Scientist: The target is a bacterial UBP-type domain-containing protein, with this sequence: MELCTHLNQISITTTETHVCPECVKLGDRWVHLRLCLECGHVGCCDSSKNKHATKHFHRWKHPLIRSIEPGEAWVWCYVDETEPGELIGDKLVPLAG

The starting minibinder is: YMNLSRRERERFIRKLVLRYRALEDEKTKEAIRRVYRMDPRLAEAVMRRFSSRPIRRLLAELQ

Modelled complex:
Amino acid sequence: MELCTHLNQISITTTETHVCPECVKLGDRWVHLRLCLECGHVGCCDSSKNKHATKHFHRWKHPLIRSIEPGEAWVWCYVDETEPGELIGDKLVPLAG
Amino acid sequence: YMNLSRRERERFIRKLVLRYRALEDEKTKEAIRRVYRMDPRLAEAVMRRFSSRPIRRLLAELQ
């Protein structure tokens, strides 16, 4: 199986959220944002003080995130520790190699 | 690492670079620094192939 085994867990591919809501509640800042592709959680990256995206993974075990930074469409799988591809529209286009 | 083929070294570096692009965690950042010191040409090539703002910033710090 050359592809990530978690691709059937993609339910949500976009968001209108442009903040880390958990950071907002704490009055903290974030660096970059990640979208959980299973439930739509938006959390901050591990360069951020609170690391909400990774905390979300540890709590809920949802394997897949995407970058929602401008110009980025890559997907990351926490479980397989790999990038299965990029989202073009709602479709995952496999990484070529 | 030093006993790995070039393709195996490239794969190792690619996994670190992709992980850092995704997570931006300090542990992976330091691992990239170590591999850059050992194999700067290959590490730079991989970092440029899988570039992002954090990766470009890190590469600039290493050079």

All structures here are computed, and their implications for binding are predictions that no experiment has checked.

What happens with aspartate in place of the binder's Glu24?

Colleague: The modelled interaction gets much weaker. In the parent, Glu24 sits in the loop after the first helix. It forms a salt bridge with the target's Arg34, hydrogen-bonds to its His32, and lies against its Cys45 and Ser47. The mutant has no reliable placement on the target. Aspartate keeps the charge but is one carbon shorter, so reach probably matters.

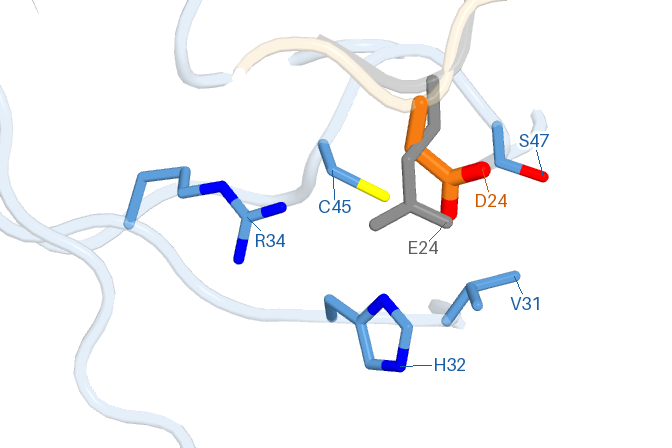
Aspartate in place of Glu24 near the target's His32, Arg34 and Ser47, with the old side chain gray, the new one orange and target residues blue. Throughout, dashed lines are the polar contacts of just the one model drawn; only those that persist from model to model count as bonds in the text.

Scientist: What about glycine in place of Ala22, methionine in place of Leu23 and alanine in place of Glu24, together?

Colleague: Predicted binding weakens sharply, and the docking becomes uncertain. In the parent, Ala22 rests against the target's Trp74 and Trp76, and Leu23 against its Asp46 and Tyr78. Glycine may loosen the end of the helix, and alanine removes the carboxylate at 24, but this mutant cannot separate the three effects.

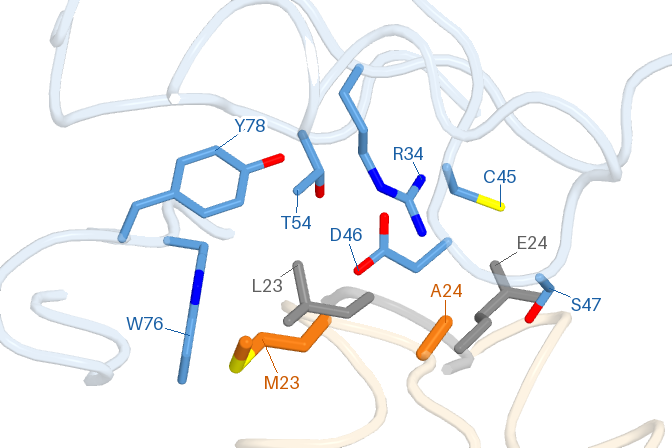
Alanine in place of Glu24 and methionine in place of Leu23, with the target's Arg34, Asp46, Trp76 and Tyr78.

Scientist: And glutamate in place of Ala22, alone?

Colleague: That gives a far weaker modelled interaction. Ala22 tucks its methyl group against the two target tryptophans while its backbone hydrogen-bonds to the target's Arg34. No dependable complex emerges with glutamate, which is probably too large and too polar for that aromatic spot.

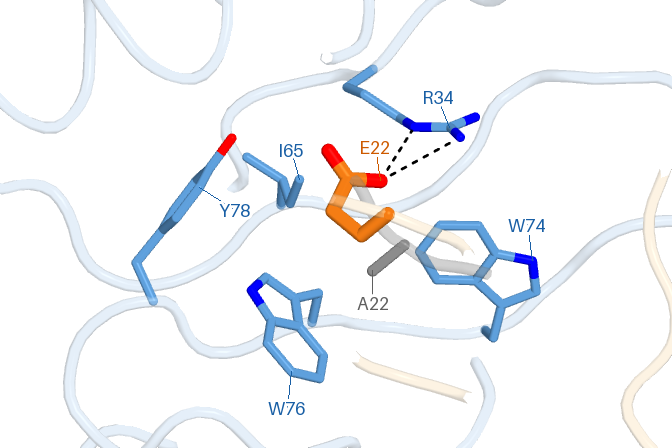
Glutamate in place of Ala22, with the target's Arg34, Trp74 and Trp76.

Scientist: Suppose the first helix has leucine in place of Arg14, glutamine in place of Arg19 and glutamate in place of Leu23.

Colleague: The computed interaction is much weaker, with no settled binding position. The parent's Arg14 only grazes the target, but Arg19 lies against the target's Trp76 and forms a salt bridge with its Glu81. Glutamine lacks that charge, and glutamate at 23 would put an acid beside the target's Asp46. Either could hurt, though no single swap can be blamed.

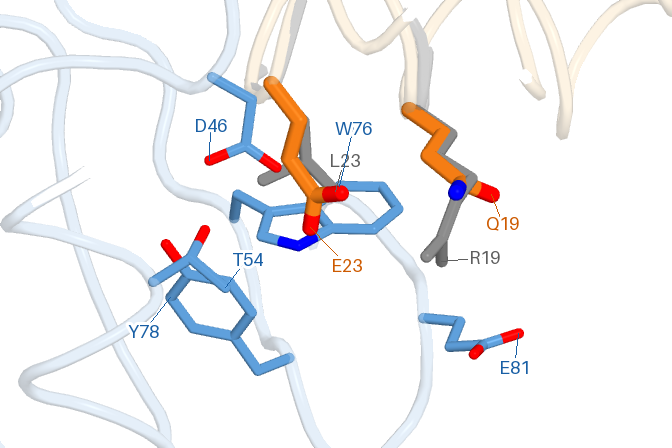
Glutamate in place of Leu23 and glutamine in place of Arg19, overlaid on the parent's pose near the target's Asp46, Trp76 and Glu81.

Scientist: How about glutamate in place of Arg21, glutamate in place of Ala22 and lysine in place of Leu23?

Colleague: Modelled binding gets far weaker, and the mutant cannot be placed with confidence. The parent's Arg21 rests on the target's Trp74 and pairs with its Glu83, which a glutamate would be expected to repel. Still, glutamate at 22 is very damaging by itself, so we learn little about the other swaps.

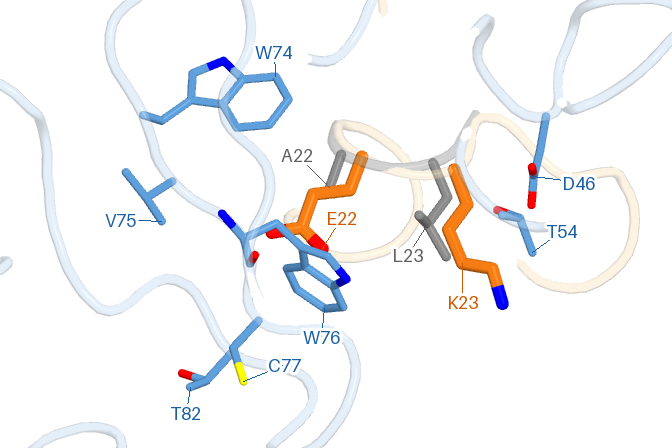
Glutamate in place of Ala22 and lysine in place of Leu23, overlaid on the parent's pose near the target's Asp46, Trp74 and Trp76.

Scientist: What does glutamine in place of Glu24 do?

Colleague: It greatly weakens the predicted interaction, leaving no trustworthy pose. Glutamine has glutamate's length and can form hydrogen bonds, but it cannot make the salt bridge to the target's Arg34. Taken with the aspartate result, this suggests the position needs both charge and reach.

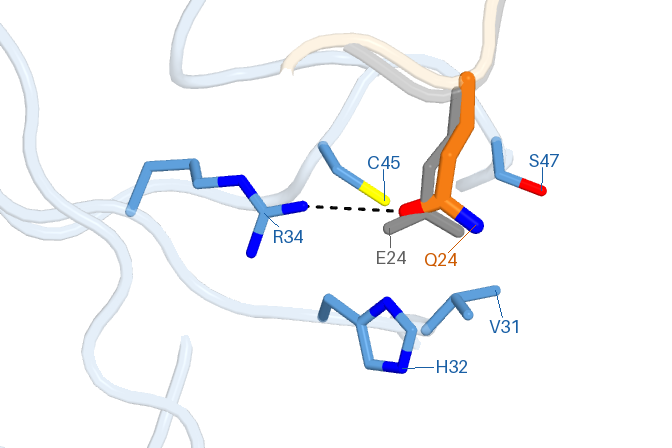
Glutamine in place of Glu24, with the target's His32, Arg34 and Ser47.

Scientist: And asparagine in place of Arg19?

Colleague: The modelled interaction becomes much weaker, and the binder's position is unresolved. Arginine is long enough to lie along the target's Trp76 and present a positive charge to its Glu81. Asparagine, short and neutral, probably does neither job.

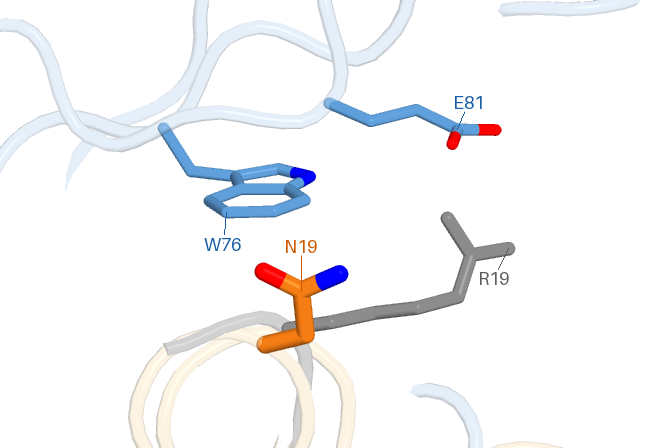
Asparagine in place of Arg19, with the target's Trp76 and Glu81.

Scientist: What about lysine in place of Arg21?

Colleague: The predicted interaction gets stronger, and this mutant becomes the parent. Like arginine, lysine leans on the target's Trp74 and forms a salt bridge with its Glu83, although the binder's backbone hydrogen bond from this position to the target's Arg34 drops out. A long, positive side chain suits an aromatic ring next to an acid, but the contacts do not explain why lysine does better.

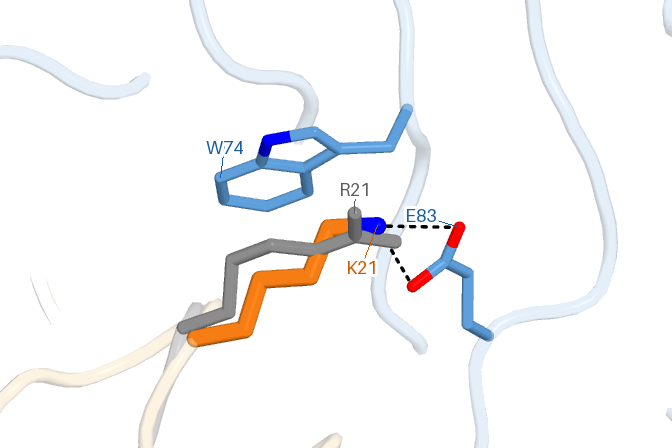
Lysine in place of Arg21, with the target's Trp74 and Glu83.

Scientist: With Lys21 kept, how does isoleucine in place of Leu23 fare?

Colleague: Modelled binding strengthens, so Ile23 is carried forward too. Both residues sit against the target's Asp46 and Tyr78 and share a backbone-to-backbone hydrogen bond with that aspartate. The gains appear next door: the backbone of the binder's Lys21 now bonds to the target's Arg34, and Glu24 adds a hydrogen bond to the target's Ser47. Isoleucine branches closer to the backbone, which may seat this stretch better.

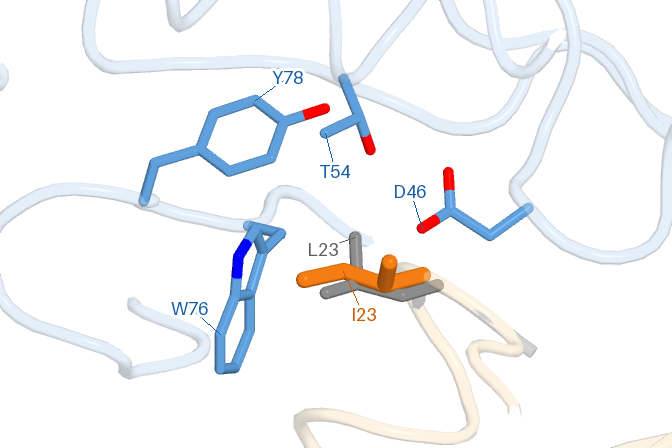
Isoleucine in place of Leu23, with the target's Asp46, Trp76 and Tyr78.

Scientist: In the binder's second helix, what about isoleucine in place of Val35?

Colleague: The computed interaction is essentially unchanged, and the parent keeps valine. Neither residue makes lasting contact with the target. A hydrogen bond from the binder's Arg49 to the backbone of the target's Gly97 disappears, apparently at little cost.

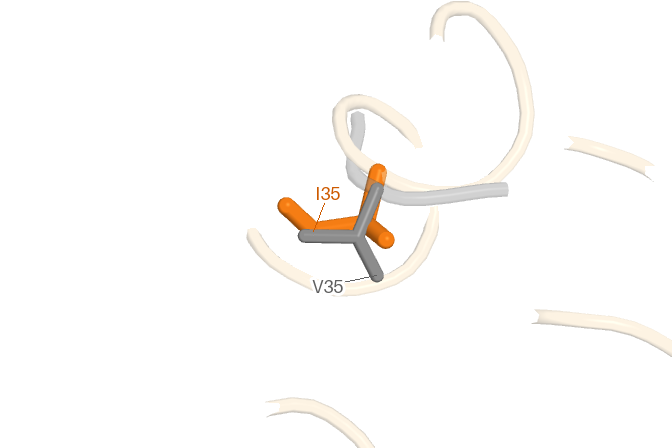
Isoleucine in place of Val35, with no target residue near enough to be drawn.

Scientist: Now take arginine in place of Glu10, arginine in place of Ser51 and glutamate in place of Arg53.

Colleague: Together they make the modelled interaction stronger, and all three join the parent. None of the old residues touches the target consistently, and of the new ones only Glu53, in the fourth helix, brushes the target's His32. The binder's Pro54 now settles against that histidine, while its Arg49 loses the bond to the target's Gly97. The proline contact may help, but no individual swap can take the credit.

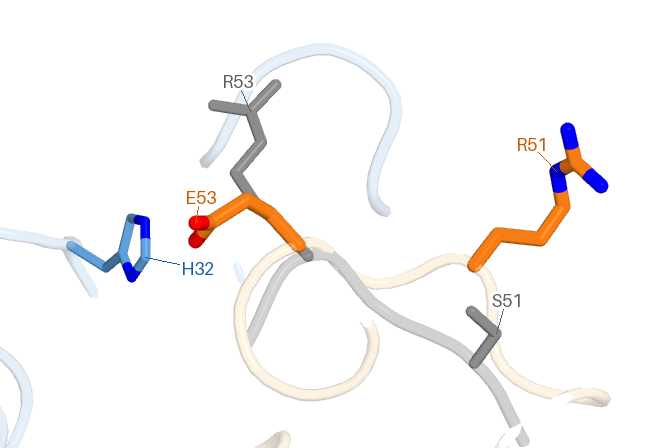
Glutamate in place of Arg53 and arginine in place of Ser51, with the target's His32.

Scientist: What happens with phenylalanine in place of Leu18, serine in place of Arg19 and leucine in place of Glu24?

Colleague: Predicted binding is much weaker, with no convincing arrangement of the two proteins. The parent's Leu18 lies against the target's Glu83, and the effect of a ring there cannot be isolated. The other swaps remove the charges that pair with the target's Glu81 and Arg34, which plausibly accounts for the loss.

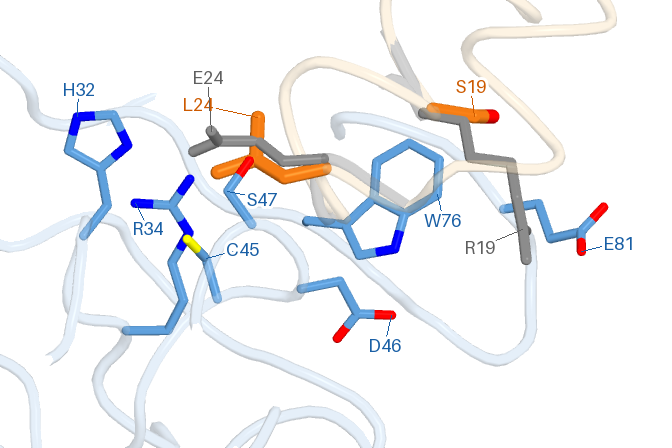
Leucine in place of Glu24 and serine in place of Arg19, overlaid on the parent's pose near the target's Arg34, Trp76 and Glu81.

Scientist: And methionine in place of Ile23?

Colleague: The modelled interaction gets weaker, so isoleucine stays. In the current parent, Ile23 touches the target's Asp46, Trp76 and Tyr78. Methionine keeps both aromatic contacts and the backbone hydrogen bond, but no longer nestles against the aspartate. The binder also loses Glu24's extra hydrogen bond to the target's Ser47, and Pro54's contact with the target's His32. A flexible, unbranched chain may hold this region less precisely.

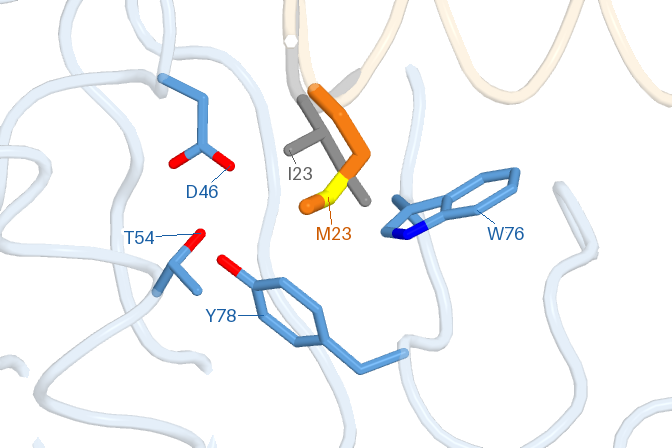
Methionine in place of Ile23, with the target's Asp46, Trp76 and Tyr78.

Scientist: What about alanine in place of Glu24, this time alone?

Colleague: The computed interaction weakens greatly. This mutant still docks, and its backbone at 24 still hydrogen-bonds to the target's Ser47. Gone are the salt bridge to the target's Arg34, the hydrogen bond to its His32 and the close fit around its Cys45. The backbone bonds apparently cannot make up for the missing side chain.

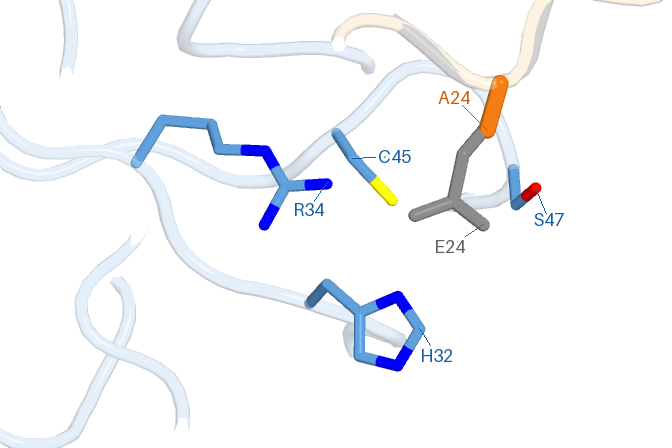
Alanine in place of Glu24, with the target's His32, Arg34, Cys45 and Ser47.

Scientist: How does alanine in place of Leu18 compare?

Colleague: Predicted binding stays about level, and the parent retains leucine. Leu18 rests against the target's Glu83, whereas alanine only skims that residue and the target's Trp76. A hydrocarbon side chain against a charged one probably contributes little, so not every contact is worth protecting.

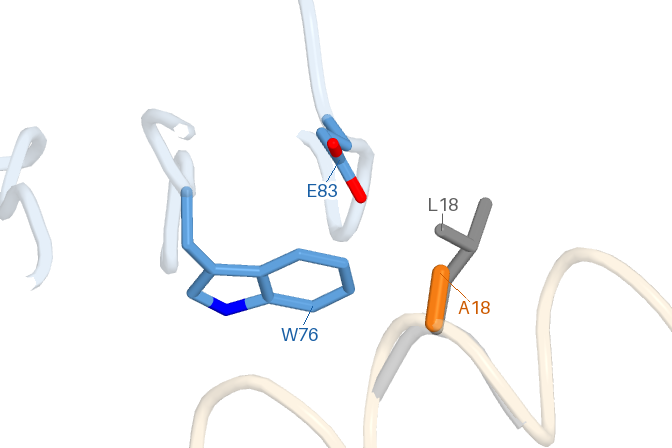
Alanine in place of Leu18, with the target's Trp76 and Glu83.

Scientist: And leucine in place of Arg19?

Colleague: The result is a far weaker modelled interaction, without a well-defined pose. Leucine could in principle cover part of the target's Trp76, but it has no charge for the target's Glu81. Since asparagine also fares badly, the likely need is for arginine's combination of length and positive charge.

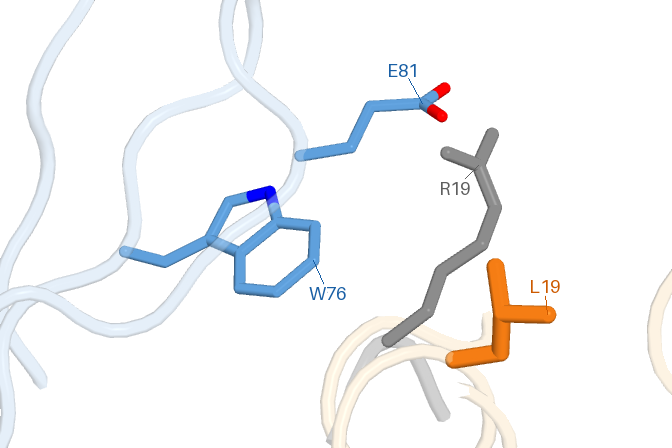
Leucine in place of Arg19, overlaid on the parent's pose near the target's Trp76 and Glu81.

Scientist: What about arginine in place of Asp25?

Colleague: The predicted interaction gets much weaker, and no reliable complex forms. The parent's Asp25, in the loop, simply lies against the target's Asp46. One might expect a positive charge to suit that neighbor, so the contacts do not explain the result. Aspartate may help shape the loop that presents Glu24.

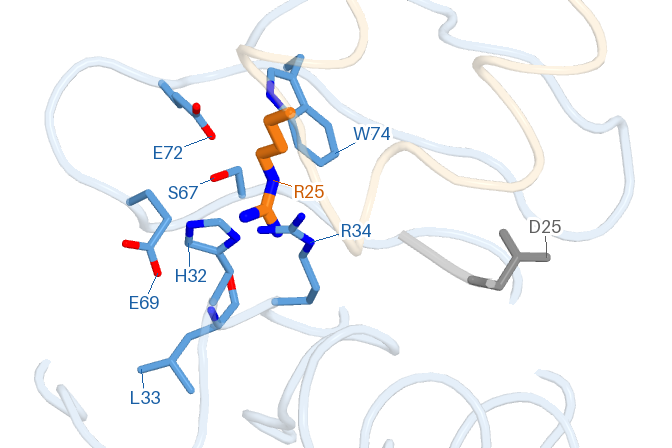
Arginine in place of Asp25, overlaid on the parent's pose with the target's His32, Arg34, Glu72 and Trp74.

Scientist: Which design comes out best overall?

Colleague: The one that adds Arg10, Lys21, Ile23, Arg51 and Glu53 to the starting binder. Its modelled interaction is much stronger than the starting one, and its interface is confidently predicted. Its sequence is: YMNLSRRERRRFIRKLVLRYKAIEDEKTKEAIRRVYRMDPRLAEAVMRRFRSEPIRRLLAELQ

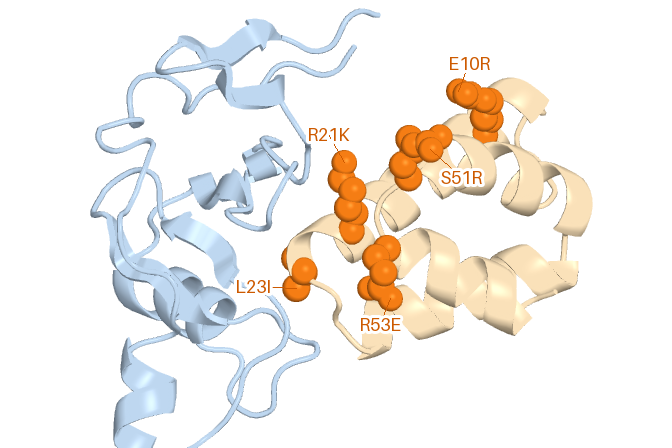
The final complex, with the target pale blue, the binder pale orange and side chains that differ from the start as orange spheres.

Scientist: So what does this target want from a binder?

Colleague: The predictions favor an interface carried by the end of the binder's first helix and the loop after it. They favor glutamate at 24, reaching the target's Arg34 and His32, and arginine at 19, spanning the target's Trp76 and Glu81. At 21, lysine does better than arginine beside the target's Trp74 and Glu83. Position 22 suits a small alanine against the tryptophans, and 23 a branched hydrophobic residue, with isoleucine ahead of leucine and methionine. Backbone hydrogen bonds tie this stretch to the target's Arg34, Asp46 and Ser47.

At the edges, the binder's Lys15 pairs with the target's Glu2, and its Pro54 meets the target's His32. Arg10, Arg51 and Glu53 are favored only as a set, while the binder tolerates alanine at 18 and isoleucine at 35. The predictions argue against shortening or neutralizing Glu24, putting a shorter neutral residue at 19, crowding 22 with glutamate, or placing arginine at 25.